# Designing a minibinder against ZapA

Target, the bacterial cell division protein ZapA: MPQVEITIGGRNFEVACQEGEEQYLTSAARLLDAEAAHLSAQIGRMPESRMLLMAGLMLADRTAGLEDQLRESELELNGLRAQIEEAANRPAQRIEVPVIPQEVHDSMAEIAARAEALADQVDAQA

Starting binder, 65 residues: SDFEELKEIVENLPEEDKKEARRLLRNIDFKELRKVIRELAKKNGIKVSPESVREFFMPLAYILL

Modelled complex:
Amino acid sequence: MPQVEITIGGRNFEVACQEGEEQYLTSAARLLDAEAAHLSAQIGRMPESRMLLMAGLMLADRTAGLEDQLRESELELNGLRAQIEEAANRPAQRIEVPVIPQEVHDSMAEIAARAEALADQVDAQA
Amino acid sequence: SDFEELKEIVENLPEEDKKEARRLLRNIDFKELRKVIRELAKKNGIKVSPESVREFFMPLAYILL
């Protein structure tokens, strides 16, 4: 079983891994080391166990934040998909105008103006 | 802002608030911890952003753990 040396927070660790998995282990170590480097820049040197704990907590926090961002994006995407699907399924229908009460039958100038103003021209442009 | 300013803010928290923040840290309750951090930032005139929330996380963990 091969041994891989990793560096986290300026400290070396030797870790056993399966042959062919060295790259995955090294890549994971780099993520943790990036958090450790951030800690060192802000706080300075600290005991190994505390450095590892804090680096791990910072990485966990970053991961949780990314998961929240992904969830937000998925909700937004699903909302947009629903809007697109609704529009695609909507028949090309005109807004039906209510039947004119008989009281206004002889005064149809309003209906003529309303027919001119109706969005038939707007619908034709769509 | 910088680590030393945020550290002082955390050190001056009431003990009840420190106890709650410590509990959230030990339980890995980052959602509630971020709420606490956002309130602290607002109280102290610090702009609330993902960066400032992460900057507050370090002194909280450093002092309380």

The site lay on ZapA's helices and had a largely hydrophobic patch (L39, I43, M54, L57, M58) bordered by acidic residues (E35, D61, D68). The binder's fourth helix laid F57, M58 and Y62 on the patch, while its R54 formed salt bridges with ZapA's E35 and D61. Its third helix contributed F30 and R34, and its first helix F3. Both chains had a methionine numbered 58.

All structures here were computed, so every effect on binding is a prediction, not a measurement. Changes always refer to the binder, and each design was built on the working design, the best up to that point.

## 1. F57I, Y62N, L65F

In the fourth helix, binder F57 had packed against ZapA's L57, M58 and D61, while Y62 covered ZapA's I43 and M54 and made a backbone hydrogen bond to R50. The binder's terminal L65 had only grazed ZapA's R50 and L57.

The prediction was that these changes may render the binder far less potent than the starting design. No reliable bound structure emerged. Putting a small polar residue in place of Y62 may have uncovered hydrophobic surface, but the three effects could not be separated.

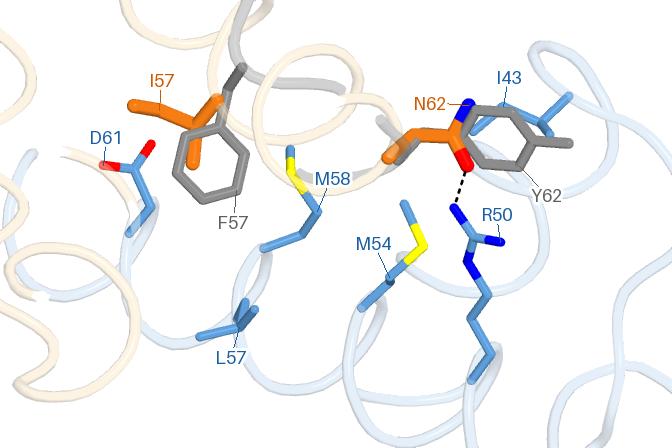
Y62N and F57I near ZapA's I43, M54, L57 and M58, with old side chains gray, new ones orange and target residues blue. Throughout, dashed lines are the polar contacts of just the one model drawn; the text goes by what most predictions agree on, which may be fewer bonds.

## 2. P59A

Binder P59, in the fourth helix, had made no lasting contact with ZapA.

The computed verdict on P59A was beneficial, and it became the working design. Alanine made no steady contact either, but the neighboring binder M58 now also reached ZapA's I43. Proline lacks the backbone NH needed for helical hydrogen bonding, so replacing it probably steadied the main binding helix.

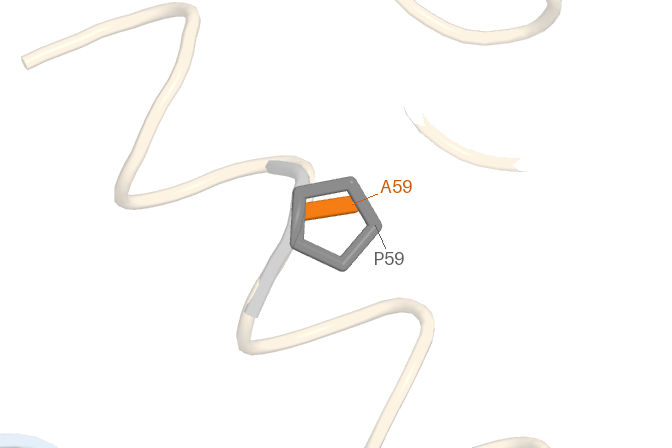
P59A, with no ZapA residue close enough to be drawn.

## 3. M58L

Binder M58 had nestled among ZapA's H38, L39, Q42, I43 and M58.

Introducing M58L brought a steep decline in predicted binding, and the complex could not be modeled with confidence. Leucine is also hydrophobic, but shorter and branched, which suggested that this pocket depended on methionine's reach and flexibility.

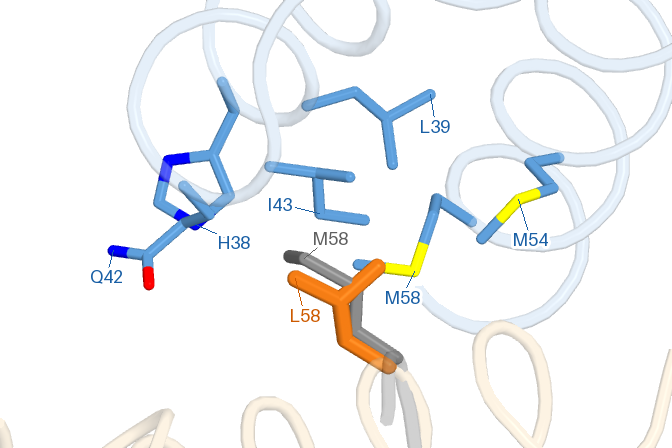
M58L among ZapA's H38, L39, Q42, I43 and M58.

## 4. F30L

Binder F30, in the third helix, had rested on ZapA's A60 and D61.

Predicted binding after F30L remained comparable, and the working design kept phenylalanine. Leucine held on to ZapA's A60 but no longer packed against D61. A medium-sized hydrophobic side chain was apparently enough here.

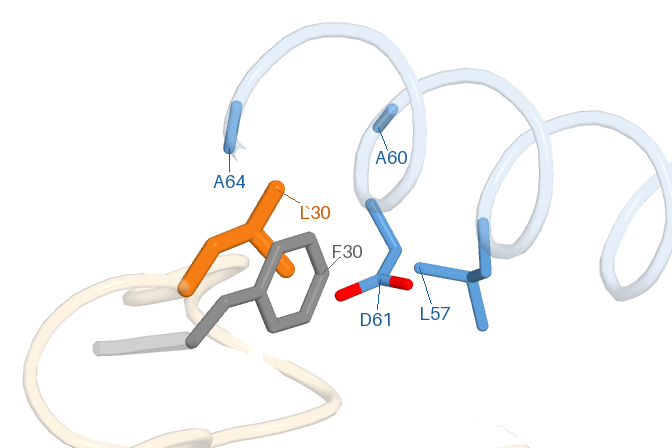
F30L beside ZapA's A60 and D61.

## 5. F30Q, E55R, F57H

Binder F30 had covered ZapA's A60 and D61, and binder F57 had covered ZapA's L57, M58 and D61. Binder E55, in the fourth helix, had just brushed ZapA's Q42.

Next to the working design, this variant was predicted to bind far worse. Q30 kept only ZapA's A60, H57 lost ZapA's L57, and R55 leaned on ZapA's Q42. Binder R34 gained ZapA's A64, while binder M58 lost I43. Making two hydrophobic contact residues polar was a plausible cause, though neither change was tested alone.

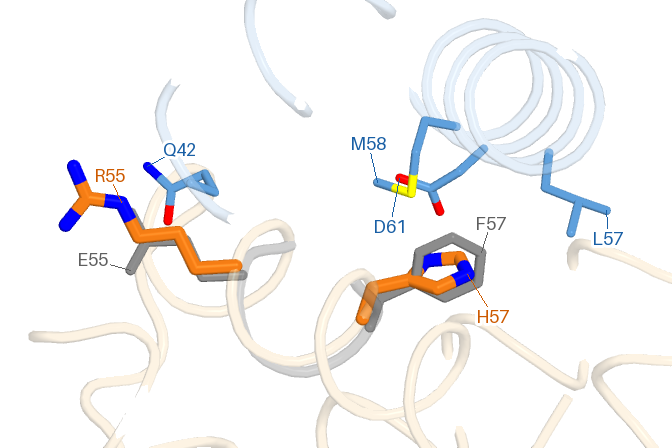
F57H and E55R near ZapA's Q42, L57, M58 and D61.

## 6. M58N

Binder M58 had filled the pocket lined by ZapA's H38, L39, Q42, I43 and M58.

Modeling indicated that M58N may leave the binder much less potent than the working design. Asparagine touched ZapA's L39 and M58 and hydrogen-bonded to Q42, but gave up H38 and I43. Contacts shifted elsewhere too: binder R34 lost its salt bridge to ZapA's D68, and binder K31 gained one. New polar bonds evidently could not make up for a poorly filled pocket.

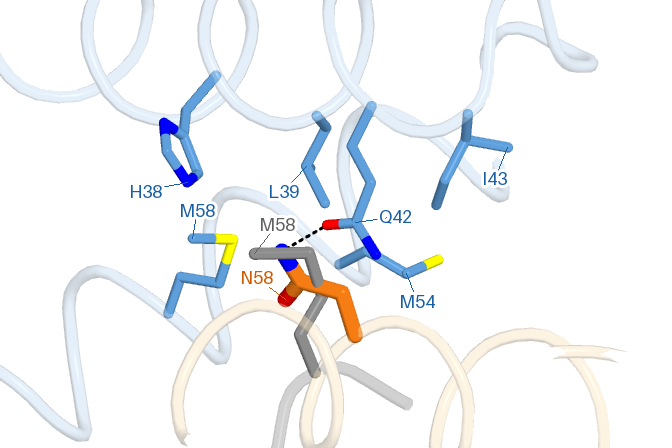
M58N among ZapA's H38, L39, Q42, I43 and M58.

## 7. F3Q, M58F, A61M

Binder F3 had packed against ZapA's Q42 and I43, next to the pocket holding binder M58. Binder A61, in the fourth helix, had sat against ZapA's M54.

The computed verdict was strongly detrimental, with no trustworthy placement of the binder. A rigid ring at position 58 may have fitted poorly, in line with the earlier substitutions there. The lost ring at 3 or the extra bulk at 61 could also have contributed.

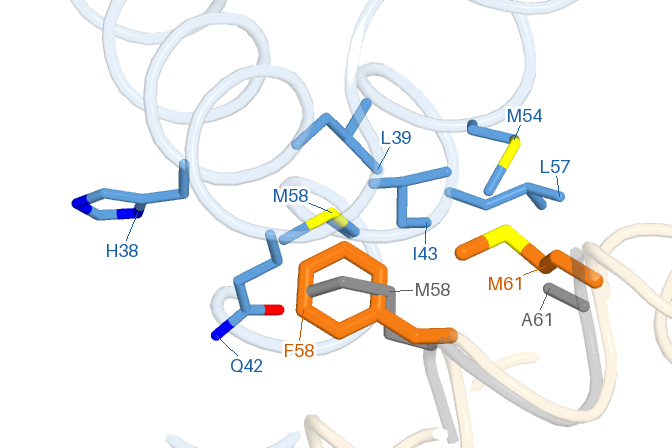
M58F and A61M near ZapA's H38, L39, Q42, I43, M54 and M58.

## 8. R34W

Binder R34, in the third helix, had formed salt bridges with ZapA's D61 and D68.

Introducing R34W produced a large drop in predicted binding and left the binder's position uncertain. Tryptophan's bulky, mostly nonpolar rings were probably a poor match for this acidic stretch.

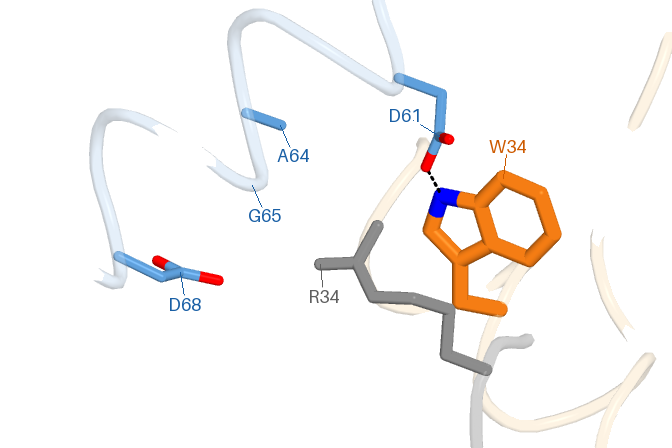
R34W near ZapA's D61, A64, G65 and D68.

## 9. L65M

Binder L65, in the terminal loop, had made a backbone hydrogen bond to ZapA's R50.

Predicted binding after L65M deteriorated. Methionine packed against ZapA's L57 instead, while binder F30 gained ZapA's A64 and binder R34 bonded to the backbone of ZapA's D61. These contacts did not clearly explain the decline.

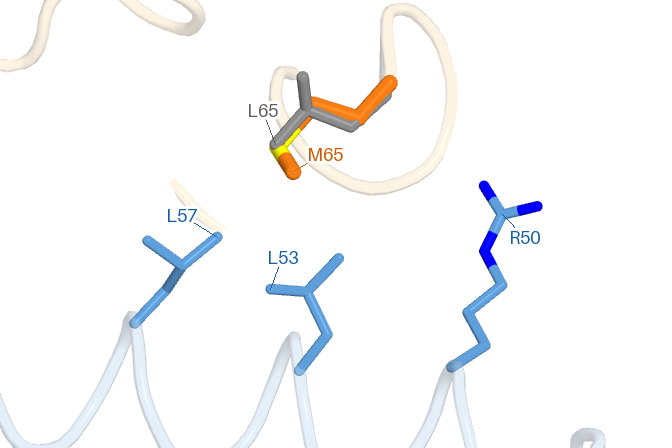
L65M near ZapA's R50, L53 and L57.

## 10. R34Y, E51K, Y62L

Binder R34 had paired with ZapA's D61 and D68, and binder Y62 had engaged ZapA's I43, M54 and R50. Binder E51, in the fourth helix, had no regular partner on the target.

Compared with the working design, the variant was expected to bind far more weakly, and no convincing complex formed. A large ring at 34 may have been the obstacle, as with tryptophan, but the smaller residue at 62 and the charge reversal at 51 were not ruled out.

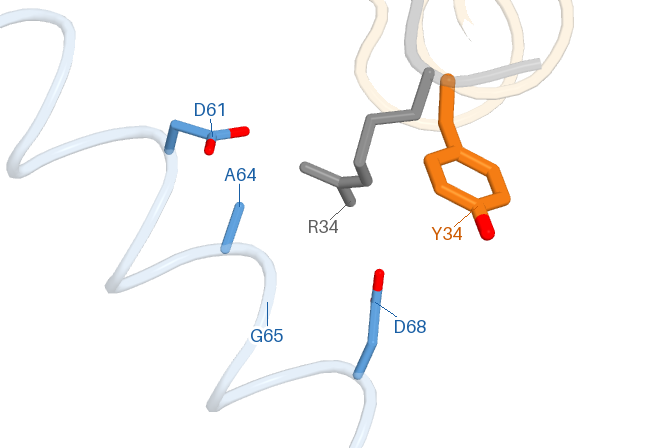
R34Y near ZapA's D61, A64 and D68, with the variant laid onto the earlier design's pose.

## 11. R34H

Binder R34 had reached across to the carboxylates of ZapA's D61 and D68.

The models suggested that R34H may make the binder more potent, and it joined P59A in the working design. Histidine replaced both salt bridges with a hydrogen bond to ZapA's D61, so those bridges were dispensable. A compact polar ring perhaps fitted where tryptophan and tyrosine did not, with less flexibility to lose on binding than arginine.

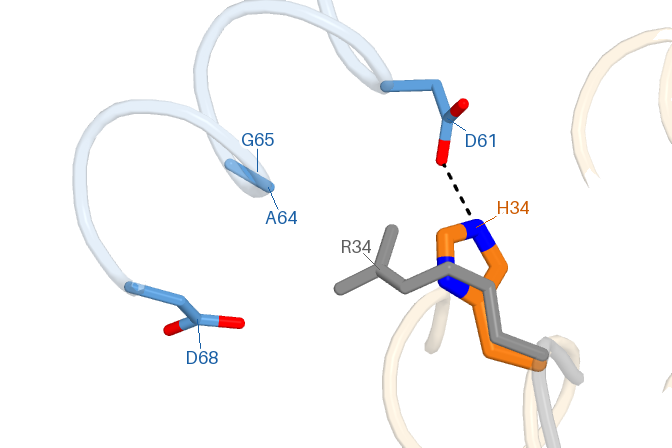
R34H near ZapA's D61, A64 and D68.

## 12. F30W

Binder F30 had lain against ZapA's A60 and D61.

The computed verdict on F30W was detrimental. Tryptophan kept both contacts and added ZapA's A64. Farther away, binder Y62 packed against ZapA's R50 and binder L65 lost its hydrogen bond to that residue. The larger ring may have nudged the binder out of its preferred fit despite touching more of the target.

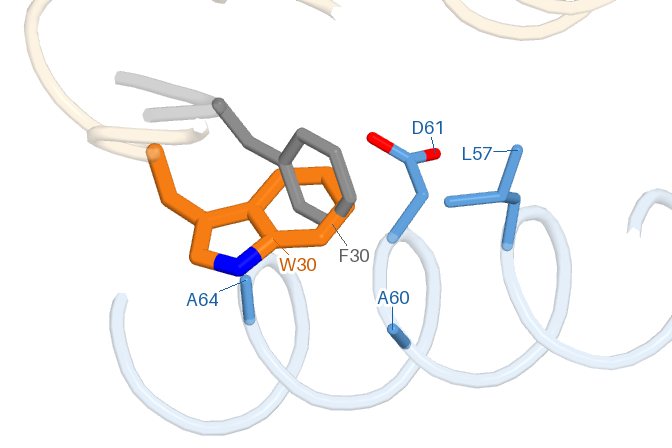
F30W beside ZapA's A60, D61 and A64.

## 13. L6F, F30W, P50K

Binder F30 had contacted ZapA's A60 and D61. Neither binder L6, in the first helix, nor P50, in the fourth, had touched the target consistently.

Introducing the three changes gave a decline in predicted binding. W30 again reached ZapA's A64, F6 made no steady contact, and K50 only skimmed ZapA's Q69. Since F30W was unfavorable alone, it was the likeliest cause.

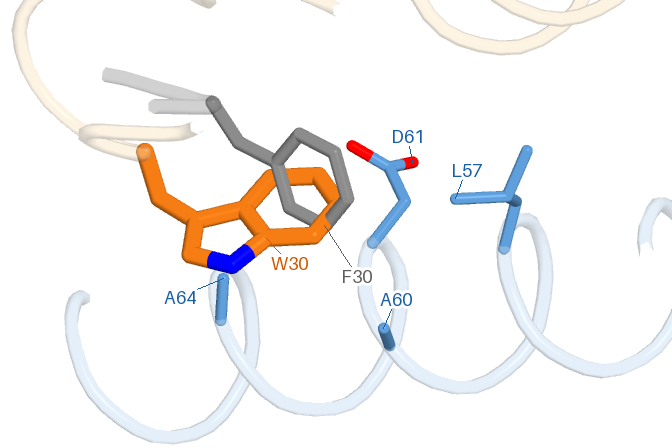
F30W, in the triple variant, beside ZapA's A60, D61 and A64.

## 14. I28M

Binder I28, in the loop before the third helix, had made no persistent target contact.

Predicted binding after I28M stayed about the same, and the change was not carried forward. Methionine grazed ZapA's L57, probably too lightly to matter. Binder Y62 gained packing against ZapA's R50 while binder L65 lost its hydrogen bond there, suggesting that this bond was not essential.

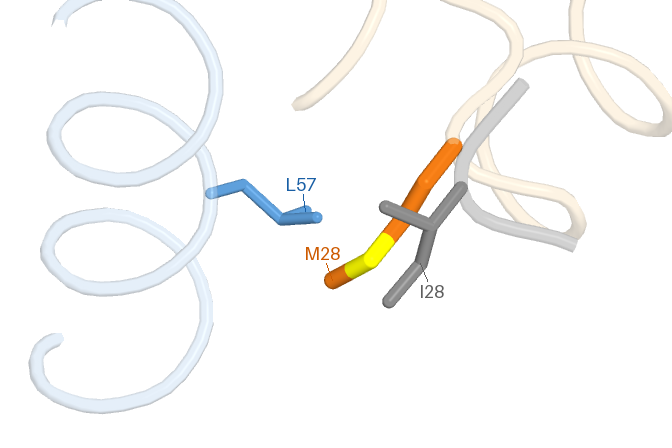
I28M near ZapA's L57.

## 15. H34Y, Y62F, L65E

Binder H34 had hydrogen-bonded to ZapA's D61. Binder Y62 had covered ZapA's I43 and M54, and both it and binder L65 had made backbone hydrogen bonds to ZapA's R50.

Next to the working design, this variant was predicted to bind much worse, with no dependable bound arrangement. Tyrosine at 34 was again a suspect, although removing the hydroxyl at 62 or adding a charge near ZapA's hydrophobic L57 might also have hurt.

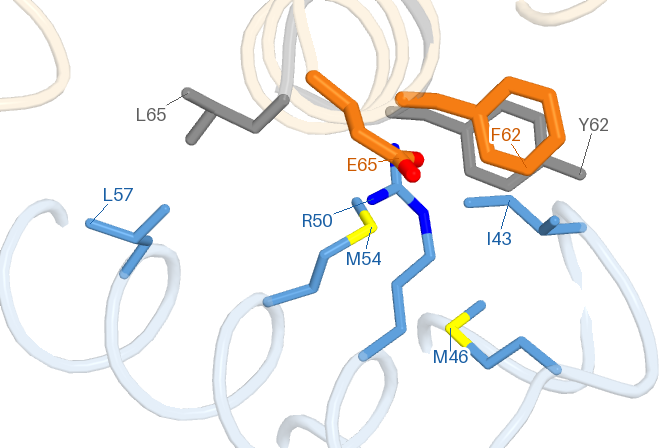
Y62F and L65E near ZapA's I43, R50, M54 and L57, with the variant laid onto the earlier design's pose.

## 16. E39R, E55I, F57I

Binder E39, in the third helix, had no steady target contact. Binder E55 had hydrogen-bonded to ZapA's H38, and binder F57 had packed against ZapA's L57, M58 and D61.

The prediction was that these changes may render the binder more potent, and all three entered the working design. R39 made no steady contact, I55 packed against ZapA's Q42, and I57 kept ZapA's M58 and D61. Binder F30 took over contact with ZapA's L57, while binder M58 lost I43 and binder L65 lost R50.

New hydrophobic packing at 55, or less negative charge near an acidic site, may have helped, but no single change could be credited. F57I had also appeared in design 1, so its effect depended on context or the other changes there were responsible.

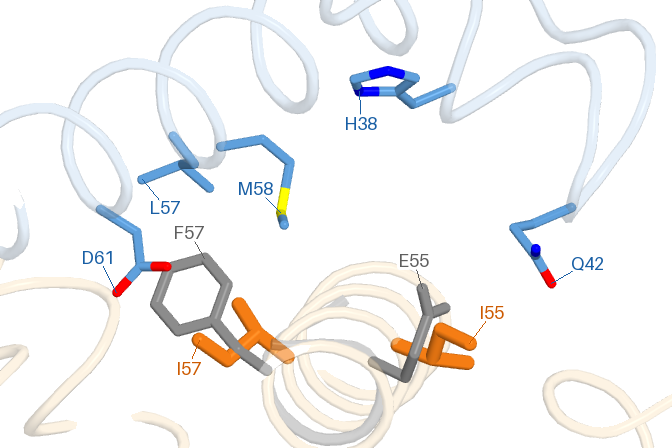
F57I and E55I near ZapA's H38, Q42, L57, M58 and D61.

## 17. I55A, A61G, Y62M

Binder I55 had rested on ZapA's Q42, and binder A61 had lightly touched ZapA's R50, M54 and L57. Binder Y62 had packed against ZapA's I43 and M54 and bonded through its backbone to R50.

The computed verdict was detrimental, so the working design stood. A55 lost steady contact, and M62 kept ZapA's I43 and R50 but lost M54. G61 added a backbone hydrogen bond to ZapA's R50. Thinner packing and glycine's tendency to loosen helices were both plausible causes.

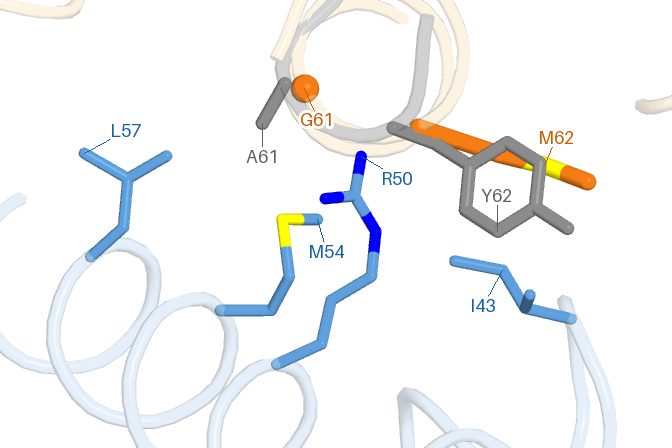
Y62M and A61G near ZapA's I43, R50, M54 and L57.

## The resulting binder

Design 16 was the best overall: SDFEELKEIVENLPEEDKKEARRLLRNIDFKELHKVIRRLAKKNGIKVSPESVRIFIMALAYILL

It carried R34H, E39R, E55I, F57I and P59A. It was predicted to bind far better than the starting design, and its interface was modeled with confidence.

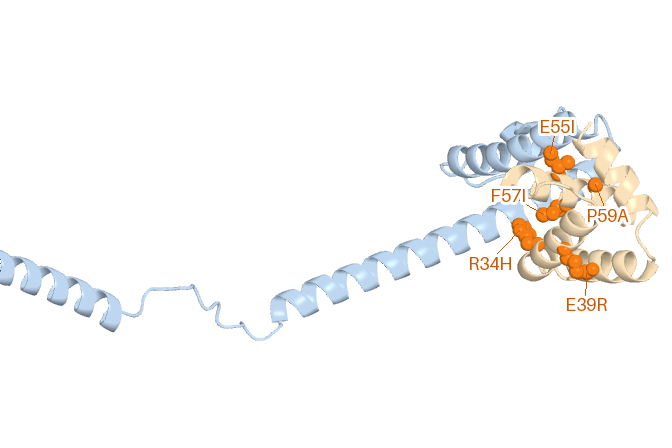
The whole final complex, with ZapA pale blue, the binder pale orange and side chains that differ from the start as orange spheres.

## What ZapA wants from a binder

The predictions favored an interface carried by the binder's fourth helix, with alanine over proline at 59. Position 58 called for methionine in the pocket formed by ZapA's H38, L39, Q42 and M58; shorter, branched or polar replacements fared badly. Isoleucines at binder 55 and 57 suited ZapA's Q42 and M58 respectively, though they were favored only as part of a combination.

Binder Y62, over ZapA's I43 and M54, appeared worth keeping, since every design replacing it did worse, albeit always alongside other changes. Binder R54, bridging ZapA's E35 and D61, and binder F3, on ZapA's Q42 and I43, also stayed in the interface, but neither was tested alone.

In the third helix, the models favored phenylalanine or leucine at 30, against ZapA's A60, and a compact hydrogen-bonding histidine at 34, against ZapA's D61. They argued against tryptophan at either position, methionine at 65 and, less directly, tyrosine at 34 and polar residues at 30 and 57. Overall, they favored side chains of the right size and shape over those that simply added contacts.